The target was a DUF2314 domain-containing protein from Pseudomonadota. Its site combined acidic side chains with nonpolar patches, spread over loops, strands and a short stretch of helix. The binder was a nanobody, numbered here sequentially along its chain rather than by an antibody scheme. All structures and binding outcomes were computed, and none came from an assay.

Target sequence: MEKRLATIEEDGWQLDDGEVIGEAHPETFWVPALAERQALQAGQLVKLIFRIVTADEQDREEQHVERMWVVVTGREGDLYSGELDNQPYCTEEMAPGMPLWFEARHVINIHKEGEEE

Starting nanobody: QLQLVESGGGLVQAGGSLRLSCTASGFTFGMGWFRQGPGKEREFVASISRSGTRTNYADSVKGRFTISRDNAKNTLYLQMNSLKSEDTAVYYCAAGSRPNRRITDPNSSNYYWGKGTRVTVSS

The predicted pose of the binder on its target:
């Protein structure tokens, strides 16, 4: 996996910027504080917004937006590395364990360990 | 840094069968087999999507070779039946670095490549 963000043009998917969305929709959309998003450690779960292009057998393309969990695996400068922790609904070609790169701006939630169970 | 290791090559008589394996060190998208015969350029043999639902074969091997994969074991297979002398080659495993790419280009710099396994078909 190249050390770079995915793009629809080259990869068929990309991450949406949660900071931009939060600034545009402050009454209904919030992201974790920047300090928290910049202090992620390996093993933490973060939620990212995936924009994925699929094509049917007739090459008709659709974009799908899925909010999915990613396990943080490391960091190199401004880029975090992670592994997808969800199976997308829209495709079988991406799957849990898929490596990816992301930045703090892409993080829309950080899972907090709780005693829910 | 993904590593691919092929195995299962060897000497076999014409008409015989072999099963090649390729084990990946981690997650893989589409995968494929290529081969390079004596004095020839590397050529496409077969490819398979990660889900296994899309396969492609070179015309020279259709009906004789079957590609499959086991994602739980990170392993790609090539079942080669009715082998011919022209199937003699070093066989290479390849894996794509991206989810939407078919693995059909023998000269791609965007694939991970194994070191190859030798198959010799004697008459």
């Amino acid at each position: 996996m190249e050390k770079r963000l995915a793009t629809i043009e080259e990869d068929g998917w990309q991450l949406d910027d949660g900071e931009v969305i939060g600034e545009a929709h402050p009454e209904t959309f919030w992201v974790p504080a920047l300090a928290e998003r910049q202090a992620l450690q390996a093993g933490q779960l973060v939620k990212l917004i995936f924009r994925i292009v699929t094509a049917d057998e007739q090459d008709r393309e659709e974009q799908h937006v899925e909010r999915m969990w990613v396990v943080v695996t490391g960091r190199e400068g401004d880029l975090y590395s992670g592994e997808l922790d969800n199976q997308p609904y829209c495709t079988e070609e991406m799957a849990p364990g898929m490596p990816l790169w992301f930045e703090a701006r892409h993080v829309i939630n950080i899972h907090k360990e709780g005693e829910e169970e | 840094q993904l590593q691919l290791v092929e195995s299962g090559g060897g000497l076999v008589q014409a008409g015989g069968s072999l099963r090649l394996s390729c084990t990946a060190s981690g997650f893989t998208f589409g995968m494929g087999w290529f081969r390079q015969g004596p004095g020839k350029e590397r050529e496409f043999v077969a490819s398979i999507s990660r889900s296994g639902t899309r396969t492609n074969y070179a015309d020279s091997v259709k009906g004789r070779f079957t590609i499959s994969r086991d994602n739980a074991k990170n392993t790609l297979y090539l079942q080669m039946n009715s082998l011919k002398s022209e199937d003699t080659a070093v066989y290479y495993c390849a894996a794509g670095s991206r989810p939407n790419r078919r693995i059909t280009d023998p000269n791609s710099s965007n694939y991970y490549w194994g070191k190859g396994t030798r198959v010799t078909v004697s008459s």

In the starting model, the first working design, binder F27 lay against target A95, M98 and P99, with binder F29 also against M98. Binder R50, S51 and R54 gathered around E93 in a target loop. Binder R98 met target D11, and the binder's own P99 rested on target W13, E93 and M94.

## Trial 1

Binding was evaluated for S97->T/P99->V, which was predicted to hurt it. Binder S97 had no steady contact, whereas the proline sat against target W13, E93 and M94. The variant could not be placed reliably, perhaps because valine lacks the ring that restrains the backbone. Neither change was kept.

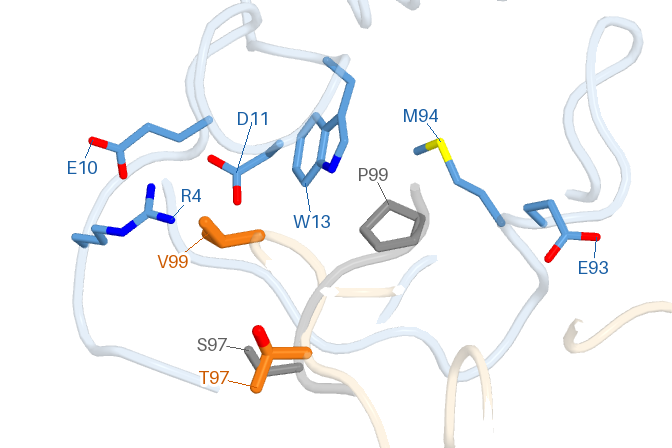
P99->V/S97->T laid onto the earlier pose near target D11, W13, E93 and M94, with old side chains gray, new ones orange and target residues blue. Only one of the repeated predictions is pictured each time, with dashes for its possible hydrogen bonds; only those that persist from model to model count as bonds in the text.

## Trial 2

Introduced into the starting binder, S97->T/R102->L was a predicted improvement for binding. Neither position held a steady target contact before or after, so the contacts did not explain the gain, and neither change could be credited alone. Both entered the working design.

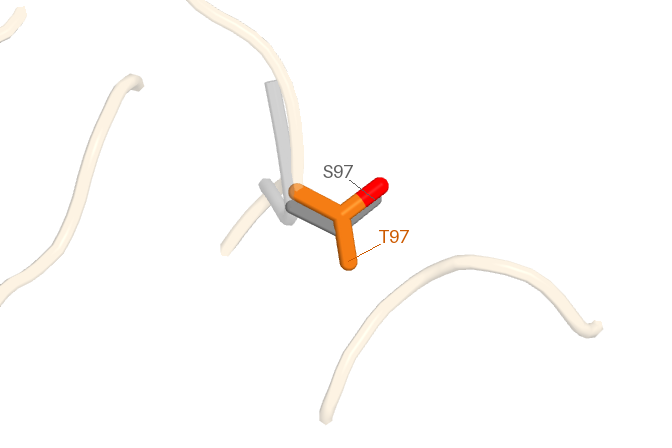
S97->T, with no target residue close enough to be drawn.

## Trial 3

Flag on R50->K/N100->S: predicted affinity loss. Binder R50 had lain against target E93 and hydrogen-bonded to it through the backbone, while N100 only grazed target D11, V53, T91 and E93. Although both changes were chemically conservative, no dependable pose emerged, leaving the cause unresolved. The working design stood.

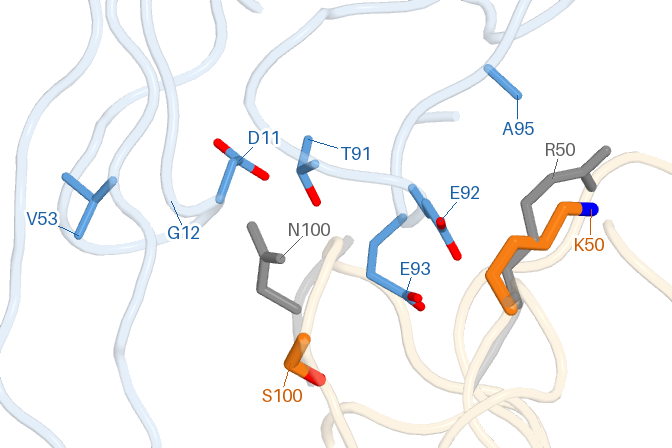
R50->K/N100->S near target D11, V53, T91 and E93.

## Trial 4

Binding was modelled for G96->L/P99->V, which weakened it. Binder G96 had no steady contact, and P99 had leaned on target W13 and M94. The variant's placement was uncertain. Replacing either glycine or proline could have reshaped this binder loop, and the pair was dropped.

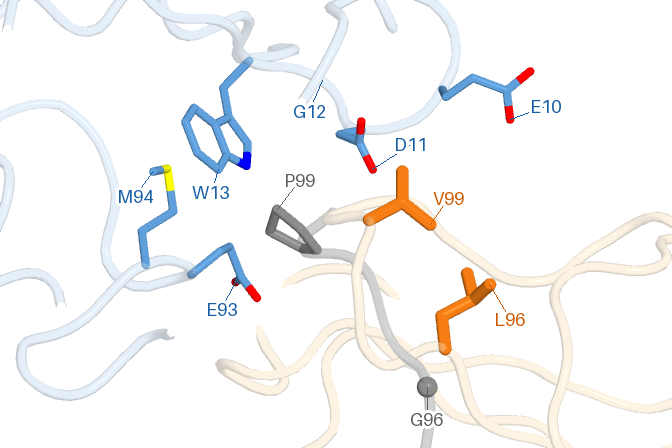
G96->L/P99->V near target D11, W13, E93 and M94.

## Trial 5

In the working design, P99->V/N100->L was a setback for predicted binding. It removed the proline beside target W13 and M94 and made its lightly contacting polar neighbour nonpolar. No reliable pose resulted, and the pair was discarded. Repeated losses cast suspicion on valine at binder position 99 without isolating it.

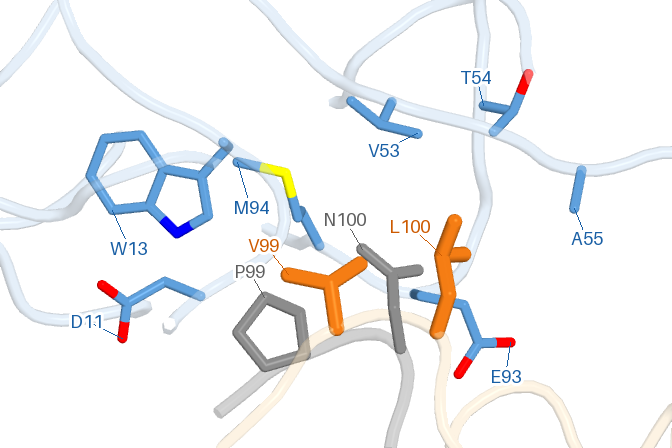
P99->V/N100->L near target W13, V53, E93 and M94.

## Trial 6

Flag on G96->D/N100->L: computed affinity loss. Binder G96 had no lasting contact and N100 only glancing ones, and the variant had no trustworthy pose for comparison. Added negative charge may have suited this acidic site poorly, as may leucine near target D11, T91 and E93. Neither change was retained.

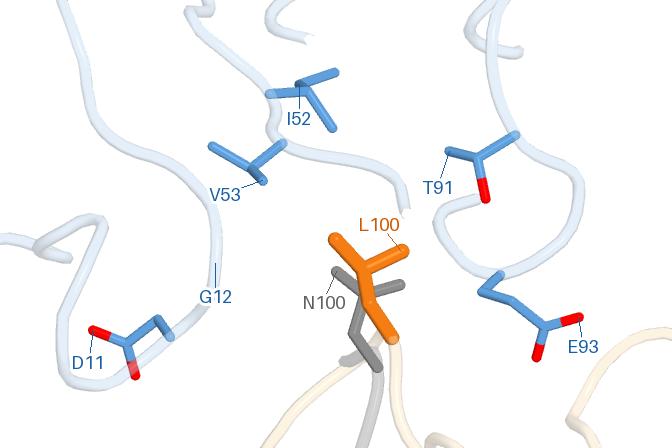
N100->L near target D11, V53, T91 and E93.

## Trial 7

Binding was evaluated for F27->Y/F29->P, which was predicted to hurt it severely. Binder F27 had covered target G97, M98 and P99, with F29 also meeting M98. The variant could not be positioned with confidence. Proline removed an aromatic ring and may have distorted the loop, though the tyrosine could also have contributed. Both changes were set aside.

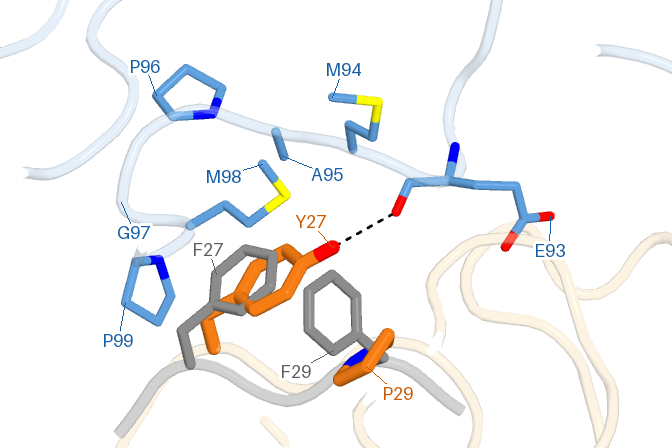
F27->Y/F29->P near target A95, G97, M98 and P99.

## Trial 8

Introduced alone, R98->H was an improvement for predicted binding. The arginine had formed a salt bridge with target D11 and lain against E10, hydrogen-bonding to its backbone, but it also sat near the positive target R4. Histidine instead nestled against target D11 and G12. A compact, mostly neutral ring plausibly eased the repulsion enough to outweigh the lost polar bonds. H98 joined the working design.

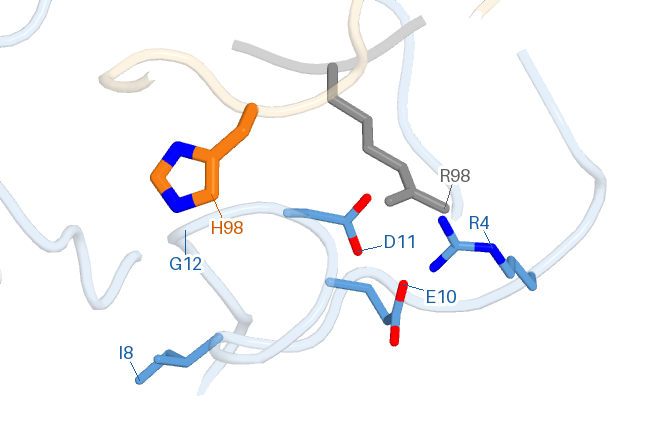
R98->H near target R4, E10, D11 and G12.

## Trial 9

Flag on F27->Y: expected affinity loss. Tyrosine kept contact with target M98 and P99, added G97, and traded packing against A95 for a hydrogen bond to its backbone. Binder N100 also gained a hydrogen bond to target T91. These contacts did not explain the loss, although stripping water from the hydroxyl may have cost more than its bond returned. F27 stayed.

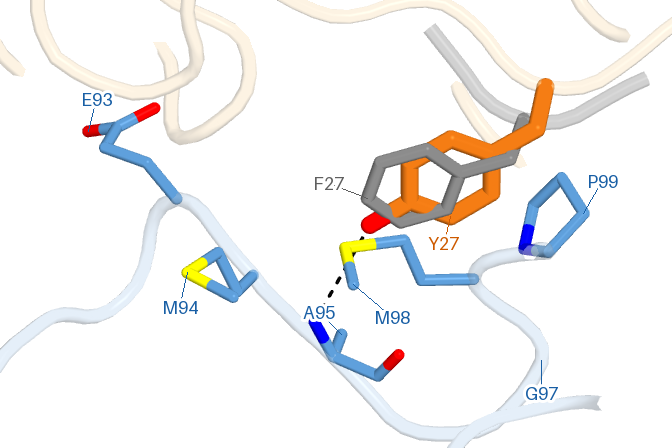
F27->Y near target A95, G97, M98 and P99.

## Trial 10

Binding was computed for R50->P/T53->V, which reduced it sharply. Binder R50 had made a backbone hydrogen bond to target E93, which binder T53 only brushed. No credible pose was found. Proline has no backbone amide hydrogen and may have disrupted the hold on E93, but its effect was not separated from valine's. The working design was unchanged.

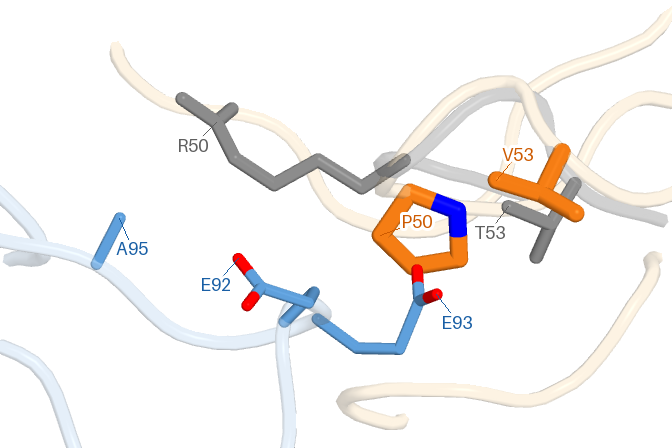
R50->P/T53->V laid onto the earlier pose near target E92, E93 and A95.

## Trial 11

Placed in this binder, T53->K/P99->K was a large setback for predicted binding. Binder T53 had skimmed target E93, and P99 had fitted against target W13, E93 and M94. The variant had no reliable placement and was dropped. Positive charge, despite the acidic surroundings, apparently could not replace the proline's fit.

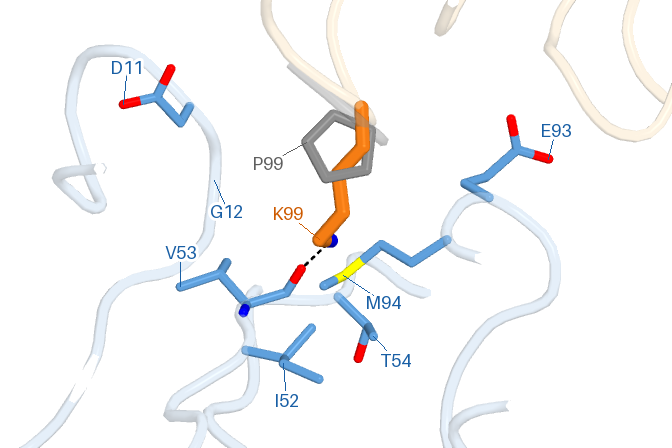
P99->K near target D11, V53, E93 and M94.

## Trial 12

Flag on F27->W/S49->Y: predicted affinity gain. Tryptophan kept the contacts with target A95, M98 and P99 and extended to G97. Tyrosine pressed against target E93, which serine had hardly reached. Elsewhere, binder T97 gained hydrogen bonds to target D11 and the E10 backbone, and binder N100 settled against target T54. The larger rings probably filled the interface better, though neither was tested alone. Both were carried forward.

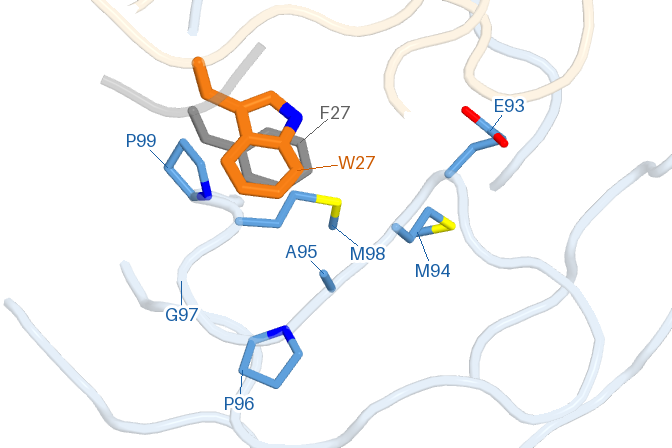
F27->W near target A95, G97, M98 and P99.

## Trial 13

Binding was modelled for S51->G/H98->R, which hurt it badly. Binder S51 had hydrogen-bonded to target E93 through both backbone and side chain, and H98 had rested on target D11 and G12. The new pose was too uncertain to interpret. Losing the hydroxyl, restoring the charge, or both could have been responsible. Neither change was adopted.

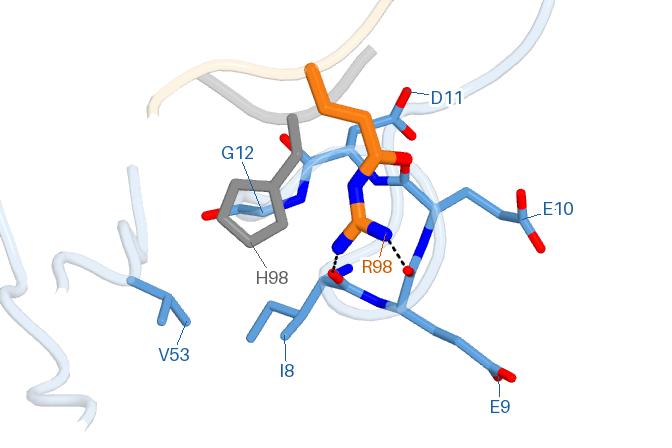
H98->R near target E10, D11 and G12.

## Trial 14

Introduced together, F29->V/R50->Y was a predicted setback for binding. Valine lost phenylalanine's contacts with target M1 and M98 and only grazed E93. Tyrosine preserved the backbone hydrogen bond to target E93 and lay against E93 and A95. Binder S51 gained contact with target E92, but binder T97 lost its bond to target D11. Uncovering the methionines seemed a likely cost, and the pair was rejected.

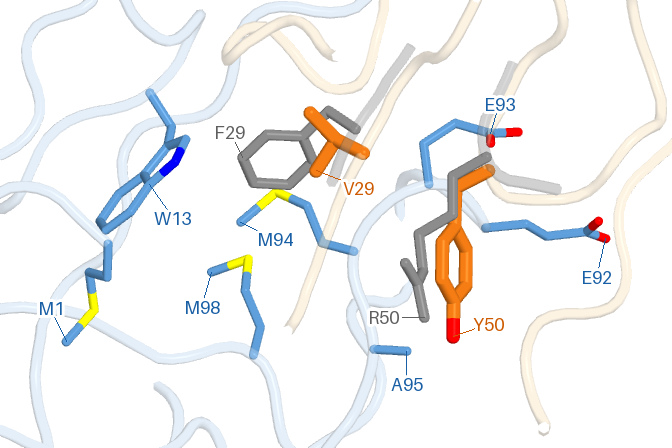
F29->V/R50->Y near target M1, E93, A95 and M98.

## Trial 15

Flag on H98->R: modelled affinity loss. Arginine touched target D11 but no longer G12. Binder S51 and N100 gained contact with target E92 and E93, respectively. However, binder T97 lost its bond to target D11, and binder P99 and Y112 lost packing against target E93 and E2, respectively. H98 stayed. The milder loss than in trial 13 suggested that S51->G had added harm there.

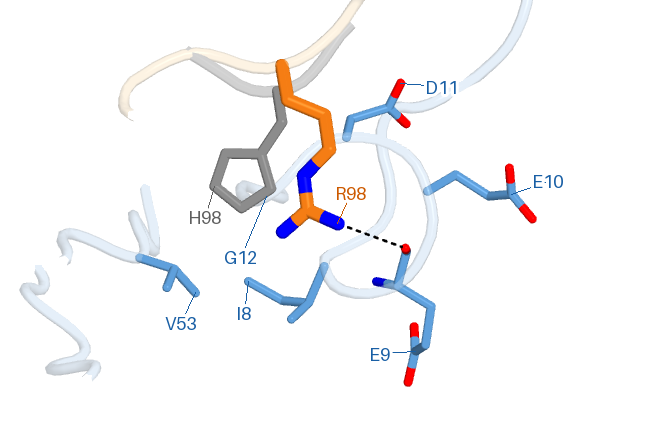
H98->R beside target I8, E9, E10, D11 and G12.

## Trial 16

Binding was evaluated for P99->G, which was predicted to weaken it greatly. Glycine gave up the contacts with target W13, E93 and M94 and formed a backbone-to-backbone hydrogen bond with target D11, while binder H98 gained contact with target E10. This isolated change suggested that proline's packing, rigidity or both mattered more, consistent with the valine and lysine variants. Binder P99 was retained.

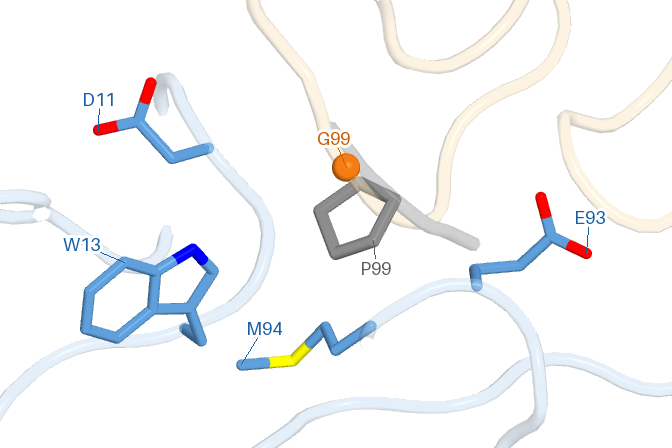
P99->G near target D11, W13, E93 and M94.

## Trial 17

In the working design, T97->S/N100->L was a major setback for computed binding. Serine only brushed target E10 and D11, where threonine had made hydrogen bonds. Leucine touched target T54 and E93 but lost asparagine's bonds to target T91 and the V53 backbone. Binder H98 gained a bond to the target G12 backbone, yet binder R101 lost its salt bridge with target E61, and binder Y112 its packing against target E2. The weakened polar network probably explained the drop, and neither change was kept.

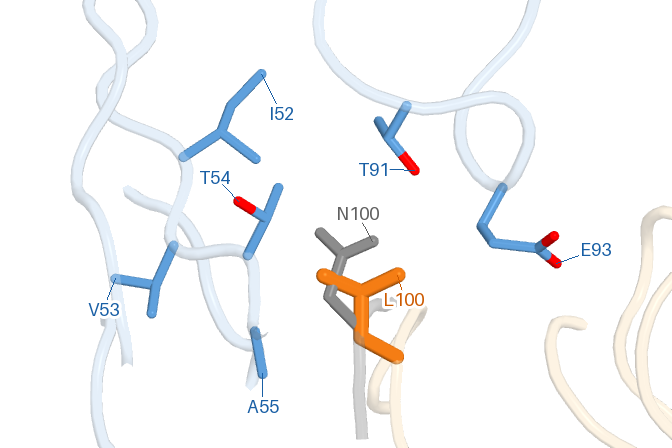
N100->L near target V53, T54, T91 and E93.

## Final design

The best design came from trial 12 and carried F27->W/S49->Y/S97->T/R98->H/R102->L. Its predicted binding was far better than the starting nanobody's, with moderate confidence in the modelled interface.

Final nanobody: QLQLVESGGGLVQAGGSLRLSCTASGWTFGMGWFRQGPGKEREFVASIYRSGTRTNYADSVKGRFTISRDNAKNTLYLQMNSLKSEDTAVYYCAAGTHPNRLITDPNSSNYYWGKGTRVTVSS

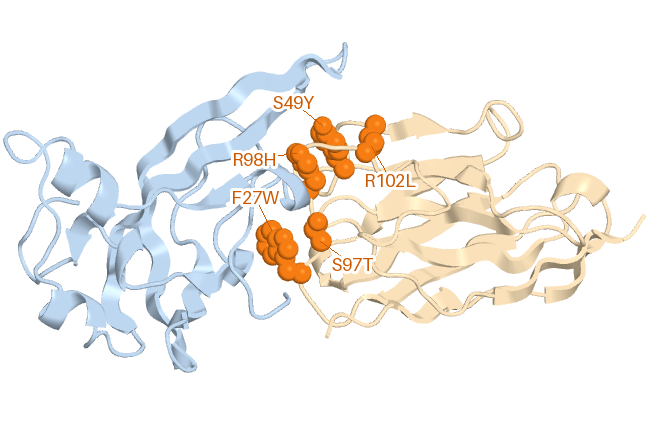
The final complex, with the target pale blue, the binder pale orange and side chains that differ from the start as orange spheres.

The predictions favored large aromatic side chains at binder positions 27 and 29, with tryptophan over target A95, G97, M98 and P99, and phenylalanine against target M1 and M98. Around target E93, they favored binder Y49 for packing, backbone hydrogen bonds from positions 50 and 51, and the S51 hydroxyl.

In the binder's long loop, single changes best supported compact H98 against target D11 and G12, and rigid P99 against target W13, E93 and M94. On either side, binder T97 and N100 supplied short hydrogen-bonding side chains. Binder R54, R101 and Y112 added polar links to target D56, E61 and E2, respectively, but were never varied.

The predictions disfavored tyrosine at binder position 27, arginine at 98 and glycine at 99. On evidence from paired changes only, they also argued against losing the F29 ring or S51 hydroxyl, replacing G96, or placing proline at 50 or leucine at 100. Acidic as the site was, they favored close fit and well-placed hydrogen bonds over added positive charge.